# Reshaping a minibinder for a COQ10 START domain protein

The surface this binder covers is largely hydrophobic: a helix, the loop leading into it and neighbouring strands and loops, edged with arginines. It belongs to a coenzyme Q-binding protein COQ10 START domain-containing protein from unclassified Elusimicrobiota. All structures and binding effects here are model predictions, not experimental findings.

Target sequence: MLNLSRRILISAPKESVRLYLRDLEKMAEYEQKLDKVDQVSYPDAQSGFVEVSGKFLGVPWRGAFKTEFTNDGGYHAEMVRGPLPMVRNIRLRPVLGGTMVTHQEHYYFPRFLWPVAYMLRGRLERNVDKGLGVIKEGAERLHRRLQIEQIGP

Starting binder, 89 residues in four helices: MEDLLEDFDLEKELGSLIIEFYENGGNDSKEQKSKFKNFFDKLLKKKTGSEEKVKRLKDKFAKIIENSDDLSPEELMKAYMDLFKEIEQ

Predicted starting complex, target first:
């Protein structure tokens, strides 16, 4: 089993980060293992179902995530179809100066594959950091756009 | 240590083996373990030019896999870390 936890400070209110993350079509913008979101559905107000295509170590794959939005504005996503069983948690906490975003990933490797997990750990951590940077950019851009829309004549 | 997969062909081979493993139900069968042992042999041969070192490290890797269920998580990770340190020496 491989567990990752990375974080970033985003200079935007939690609501701006939440609005960015609620748009599951944007998952392929920040999730480095995905090439595209093929389809999104929202079975109810608290959940989404995301069908995806991506590459893992240069090899194409397809799958699906069941996503549950959490009260903090983040989400929990579980791969329910696909050859890379994992769970993602994105958690939001308001702080002085913006929002602290924690991105956790859990990959389920059997013990004999732990050498693989060891070899991949640094790459996966860097990919999560890159994704957090994209979330930061997107949420801060959304915040600036919302501020402009609130500035009346 | 993360740089062990800098060979693009090895990277794609590993990706294919991982995807195949999970598409076959994620069973750690003798066949699946053998496929990963063979991959590790290829990795060793590309990372070291010494036939003696390849044989020694191959034997260490096989012992770790065969005894993996008898080790604590900490012991198992340490054994793999020590192995990778030797690969990069």
């Amino acid at each position: 089993m491989l567990n990752l936890s990375r974080r970033i400070l985003i200079s935007a209110p939690k609501e701006s980060v939440r609005l960015y993350l609620r748009d599951l079509e944007k998952m392929a913008e920040y999730e480095q293992k995905l090439d595209k979101v093929d389809q999104v559905s929202y079975p109810d107000a608290q959940s989404g179902f995301v069908e995806v295509s991506g590459k893992f170590l240069g090899v194409p794959w397809r799958g699906a995530f069941k996503t549950e939005f959490t009260n903090d504005g983040g989400y929990h996503a579980e791969m329910v179809r696909g050859p890379l069983p994992m769970v993602r948690n994105i958690r939001l906490r308001p702080v002085l100066g913006g929002t602290m975003v924690t991105h956790q990933e859990h990959y389920y490797f059997p013990r004999f594959l732990w050498p693989v997990a060891y070899m991949l750990r640094g790459r996966l951590e860097r990919n999560v950091d890159k994704g957090l940077g994209v979330i930061k950019e997107g949420a801060e851009r959304l915040h600036r756009r919302l501020q402009i829309e609130q500035i009346g004549p | 240590m993360e740089d062990l997969l800098e060979d693009f062909d090895l990277e794609k081979e590993l990706g294919s083996l991982i995807i195949e493993f999970y598409e076959n139900g994620g069973n750690d069968s003798k066949e699946q373990k053998s496929k990963f042992k063979n991959f590790f042999d290829k990795l060793l041969k590309k990372k070291t030019g010494s036939e003696e070192k390849v044989k020694r490290l191959k034997d260490k890797f096989a012992k770790i896999i065969e005894n993996s269920d008898d080790l604590s998580p900490e012991e198992l990770m340490k054994a793999y870390m020590d192995l990778f340190k030797e690969i990069e020496q």

Every swap is in the binder. Each mutant is built on and compared with the baseline, the best design so far.

## E to M at position 11, L to E at position 14

In helix 1, E11 touches target L57 and forms a salt bridge with R123, while L14 packs against target L57 and V116. What does replacing both do?

The mutant is predicted to bind far more weakly, and no reliable complex emerges. Burying a charge at 14 is a likely cause, though the lost salt bridge may contribute.

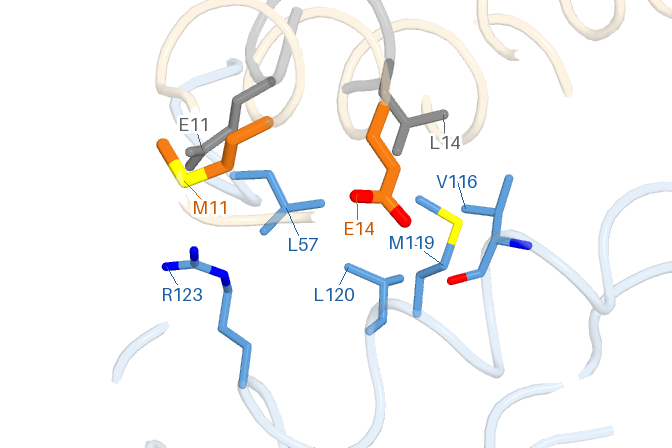
L to E at 14 and E to M at 11 near target L57, V116 and R123, with old side chains gray, new ones orange and target residues blue. Only one of the repeated predictions is pictured each time, with dashes for its possible hydrogen bonds; the text goes by what most predictions agree on, which may be fewer bonds.

## F to I at position 21, Y to F at position 22, E to D at position 23

Binder F21 contacts target P110, F112 and L113. Y22 lies against target P83 and P85 and hydrogen-bonds to the Y108 backbone; E23 has no steady partner. How does this helix 1 mutant fare?

Predicted binding is about the same. I21 loses P110 and F22 lacks the hydrogen bond, but F22 reaches target F109, P110 and L113, perhaps compensating.

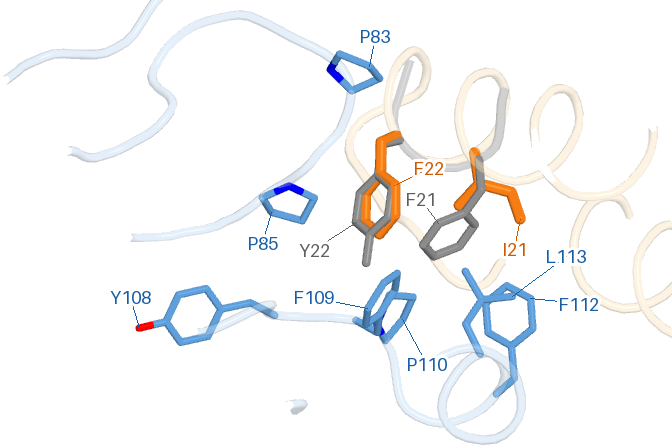
Y to F at 22 and F to I at 21, with target P83, P85, Y108, P110 and F112.

## F to Y at position 21, S to E at position 72, Y to F at position 80

Binder F21 meets target P110, F112 and L113, loop residue S72 grazes R111, and Y80 in helix 4 covers W114 and P115. Do these swaps matter?

The model predicts little change. Both rings keep their partners, suggesting that a hydroxyl is optional on either.

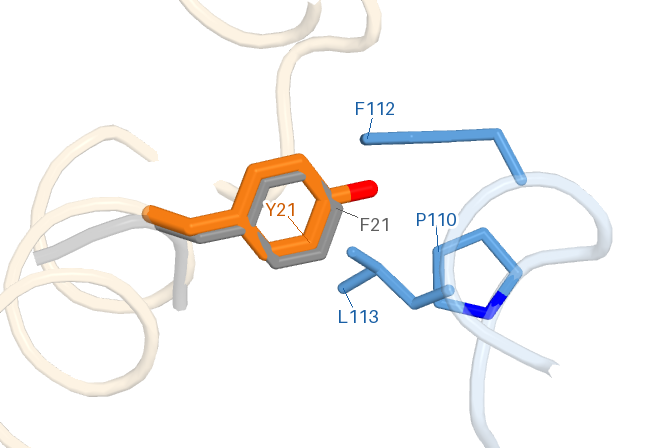
F to Y at 21, with target P110, F112 and L113.

## E to A at position 2, F to Y at position 39, P to G at position 73

Binder E2 brushes the target around R123, F39 in helix 2 brushes M119, and P73 in helix 4 rests on W114. What follows?

The mutant is expected to bind much like the baseline. A2 and Y39 make no steady contact and G73 only skims the target, so the original contacts seem dispensable.

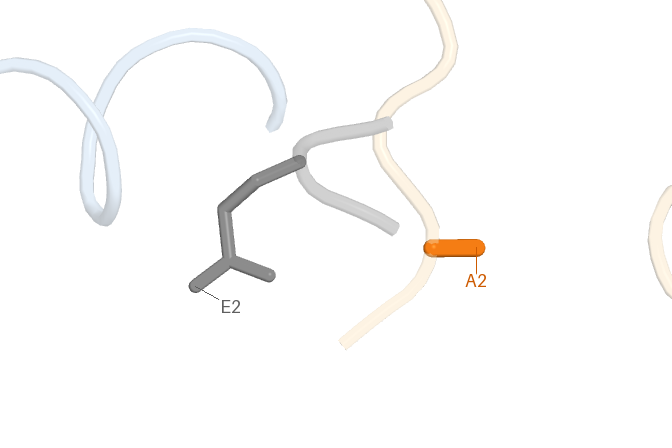
E to A at 2, with the old binder overlaid on the new pose and no target residue near enough to draw.

## S to N at position 16, M to D at position 81

In helix 1, S16 grazes target V59; in helix 4, M81 lies against target Y118. How do these polar replacements do?

Predicted affinity holds steady. N16 packs against V59 and D81 hydrogen-bonds to Y118, an edge that apparently accepts polar partners.

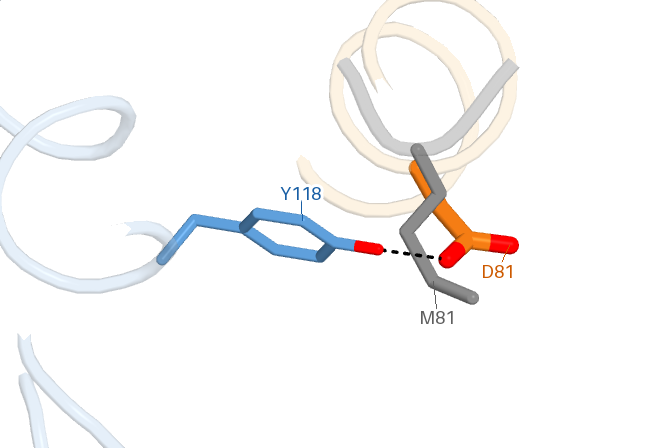
M to D at 81, with target Y118.

## E to K at position 2, L to A at position 71

Binder E2 lightly touches the target near R123, and loop residue L71 hydrogen-bonds through its backbone to target R111. What happens?

Modelled binding stays about level. K2 has no steady partner, and A71 keeps the bond, which needs no particular side chain.

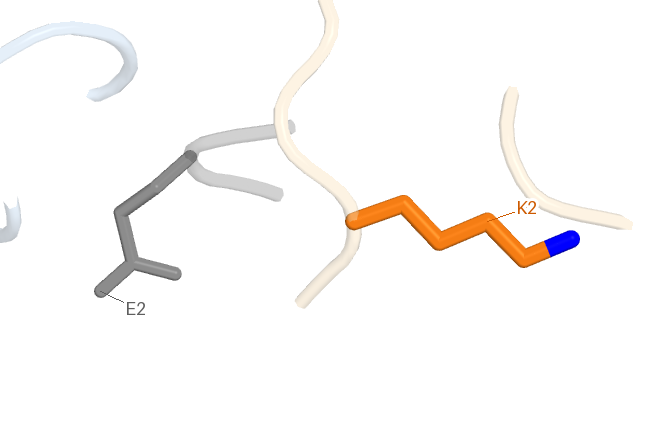
E to K at 2, with the old binder overlaid on the new pose and no target residue within drawing range.

## K to G at position 12, S to G at position 68, L to F at position 71

Binder K12 skims target L57, G58 and V59, while S68 in helix 3 and L71 make backbone hydrogen bonds to target R111. Does binding shift?

No real shift is predicted. Both bonds survive, and G12 gives up only a faint contact.

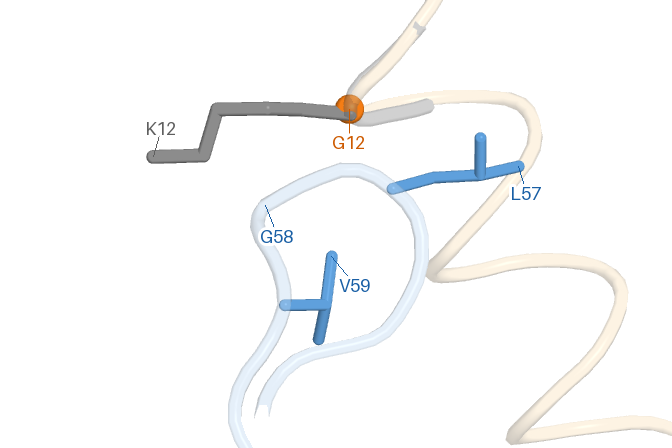
K to G at 12, with target L57, G58 and V59.

## E to R at position 11, I to F at position 65

Binder E11 touches target L57 and pairs with R123; I65 in helix 3 just reaches F112. What comes of a reversed charge and an added ring?

This mutant is predicted to bind more tightly and becomes the baseline. R11 packs against L57 and R123 despite the like charge, and F65 settles on F112. Binder D3 forms a salt bridge with R123, as it also does in some neutral mutants. Extra packing may explain the gain, but neither swap is tested alone.

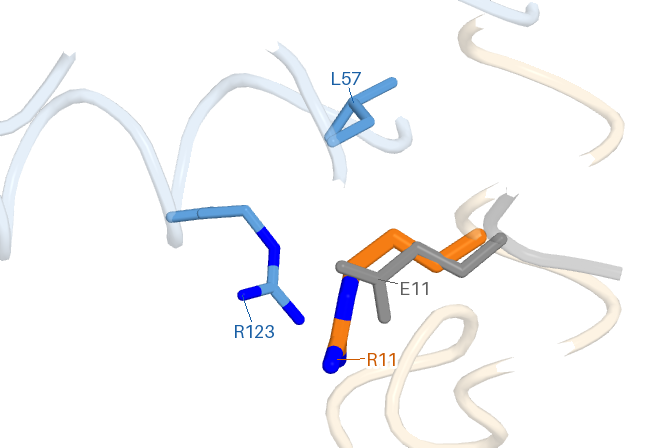
E to R at 11, with target L57 and R123.

## F to P at position 39, F to H at position 84

Binder F39 grazes target M119, and F84 in helix 4 sits against target P115, Y118 and M119. What is the effect?

Much weaker binding is predicted, without a dependable pose. Proline may disrupt helix 2, and polar histidine may suit the greasy patch poorly.

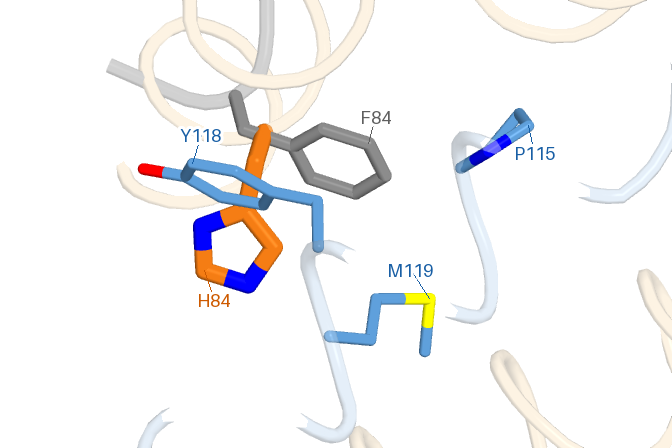
F to H at 84, overlaid on the earlier design's pose, with target P115, Y118 and M119.

## I to L at position 18, P to I at position 73

In helix 1, I18 contacts target F56 and V116, while binder P73 rests on W114. How do these nonpolar replacements compare?

Computed binding hardly moves. L18 keeps both partners and I73 shifts to target R111, while binder S68 loses its hydrogen bond at no evident net cost.

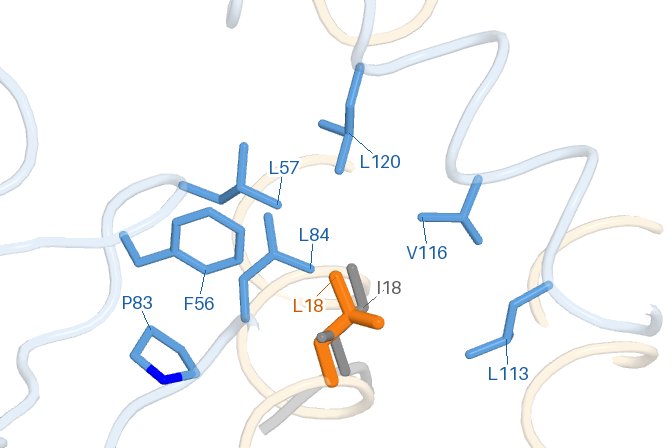
I to L at 18, with target F56, L57, V116 and L120.

## S to A at position 16, S to P at position 72

These binder serines only brush target V59 and R111, respectively. What does replacing them do?

The pair is predicted to bind more tightly and is carried forward. The contacts, still faint, do not explain it. Alanine may steady helix 1, and proline may stiffen the loop before helix 4.

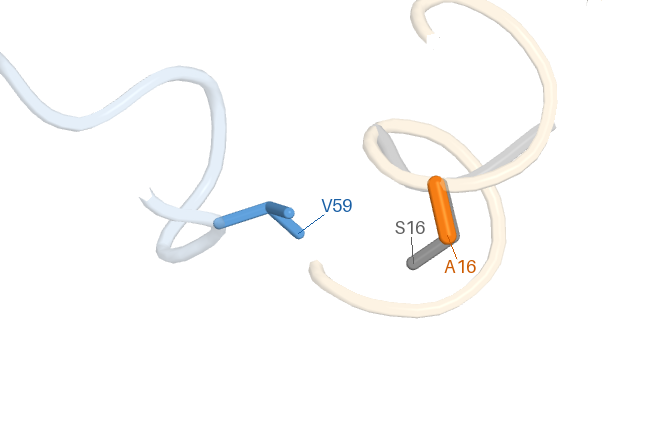
S to A at 16, with target V59.

## F to L at position 39, F to Y at position 61, D to Q at position 69

Binder F39 skims target M119. In helix 3, F61 presses on target P115 and D69 grazes R111. What results?

Predicted binding is far weaker, so the baseline stands. Y61 scarcely reaches P115, L39 has no steady contact, and binder F21 loses target L113. The swaps may disturb the packing that positions these rings.

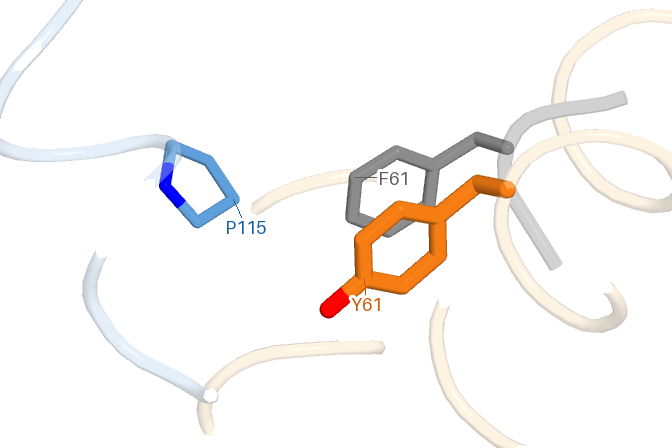
F to Y at 61, with target P115.

## R to A at position 11, L to V at position 43

Binder R11 lies along target L57 and R123, and L43 contacts target M119. What do shorter side chains do?

The mutant is predicted to bind more weakly. A11 only grazes L57 and V43 only grazes M119, so lost reach is the likely reason.

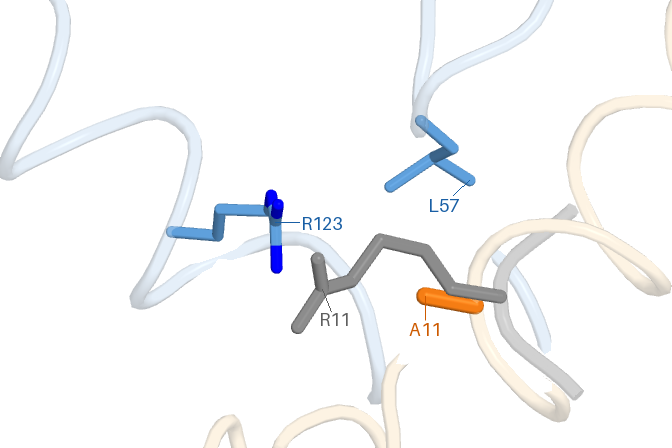
R to A at 11, with target L57 and R123.

## F to Y at position 21, F to L at position 61, F to Y at position 65

Binder F21 and F65 both contact target F112, and F61 contacts P115. How does changing all three play out?

The model expects weaker binding. Both tyrosines keep their contacts, but L61 loses P115. Since Y21 is tolerated in an earlier mutant, suspicion falls on position 61, though Y65 may contribute.

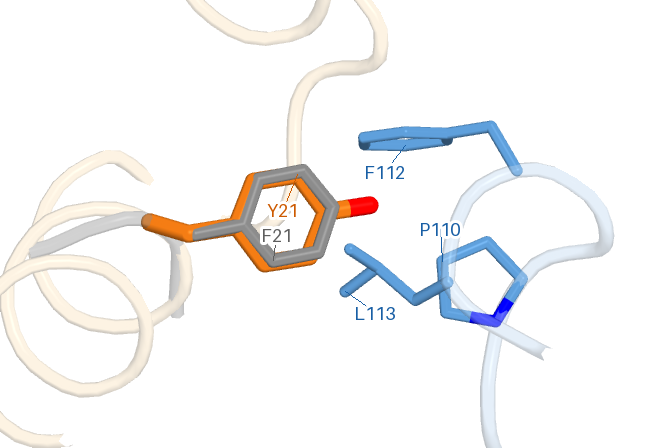
F to Y at 21, alongside target P110, F112 and L113.

## L to I at position 71, I to L at position 87

Binder L71 bonds to target R111 through its backbone, and I87 in helix 4 has no steady partner. Does trading isomers matter?

Binding is predicted to stay about the same, probably because I71 keeps the bond and L87 remains uninvolved.

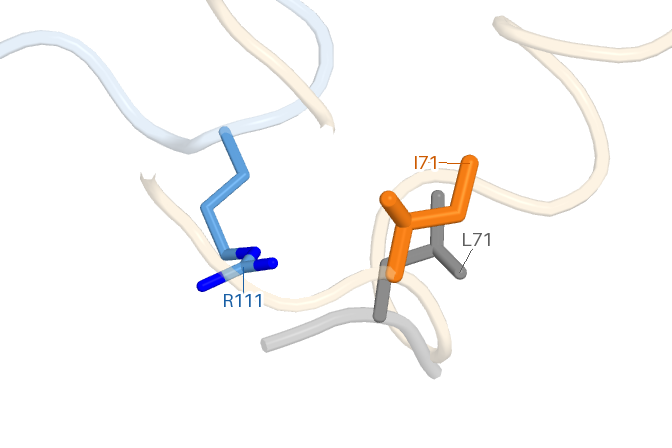
L to I at 71, with target R111.

## L to I at position 43, L to I at position 76

Binder L43 meets target M119, and L76 in helix 4 touches target R111 and W114. How does isoleucine serve here?

This mutant is expected to bind more weakly. I43 keeps M119, but I76 loses R111. Branching nearer the backbone may fit either site less well.

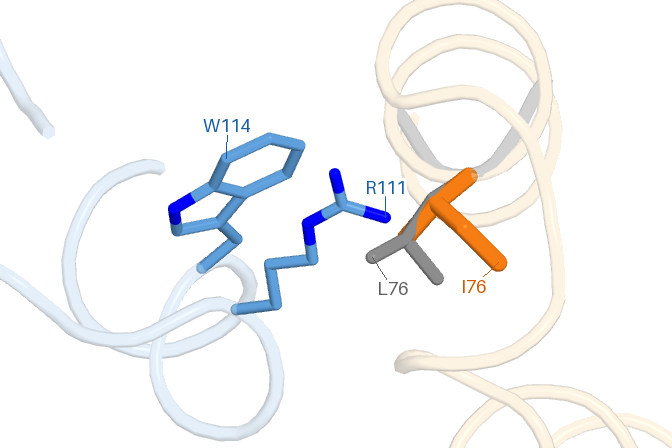
L to I at 76, with target R111 and W114.

## M to S at position 1, I to L at position 18, M to T at position 81

Both binder methionines lie against target Y118, and I18 now packs only on target F56. What is the outcome?

Tighter binding is predicted, and the swaps are kept. L18 reaches V116 as well as F56, while S1 leaves Y118 and T81 only brushes it. L18 may help, but it brings no net gain in an earlier mutant, so the credit is uncertain.

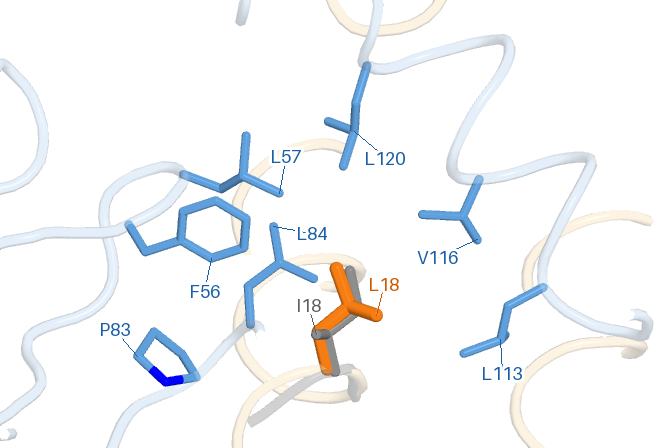
I to L at 18, among target F56, L57, V116 and L120.

## What this target wants from a binder

The last mutant is the best overall and is predicted to bind far more tightly than the start, with a confidently modelled interface. It carries S1, R11, A16, L18, F65, P72 and T81.

Final binder: SEDLLEDFDLRKELGALLIEFYENGGNDSKEQKSKFKNFFDKLLKKKTGSEEKVKRLKDKFAKIFENSDDLPPEELMKAYTDLFKEIEQ

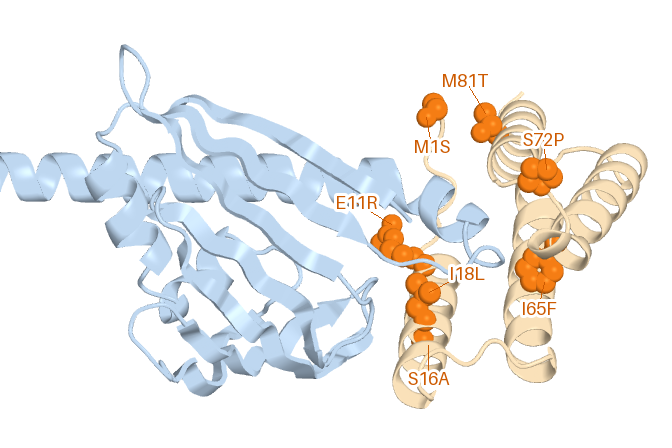
The final complex, with the target pale blue, the binder pale orange and side chains that differ from the start as orange spheres.

The predictions favor hydrophobic cover over the target stretch from P110 to M119: phenylalanine at binder positions 61, 65 and 84, leucine at 43 and 76, and a ring at 80. Binder F36 and F40 add to this cover but are never varied. Along helix 1, they favor arginine's reach at 11, leucines at 14 and 18 against target L57, F56 and V116, a sizeable hydrophobic residue at 21 and a ring at 22. Alanine at 16 with proline at 72 also scores well.

Target R111 takes backbone hydrogen bonds from binder positions 68 and 71, where side chains can vary, and positions 2, 73 and 81 are also forgiving. Although swaps are always tested in groups, the predictions argue against charge at 14, proline at 39, histidine at 84, replacing F61, and shortening the side chains at 11 and 43.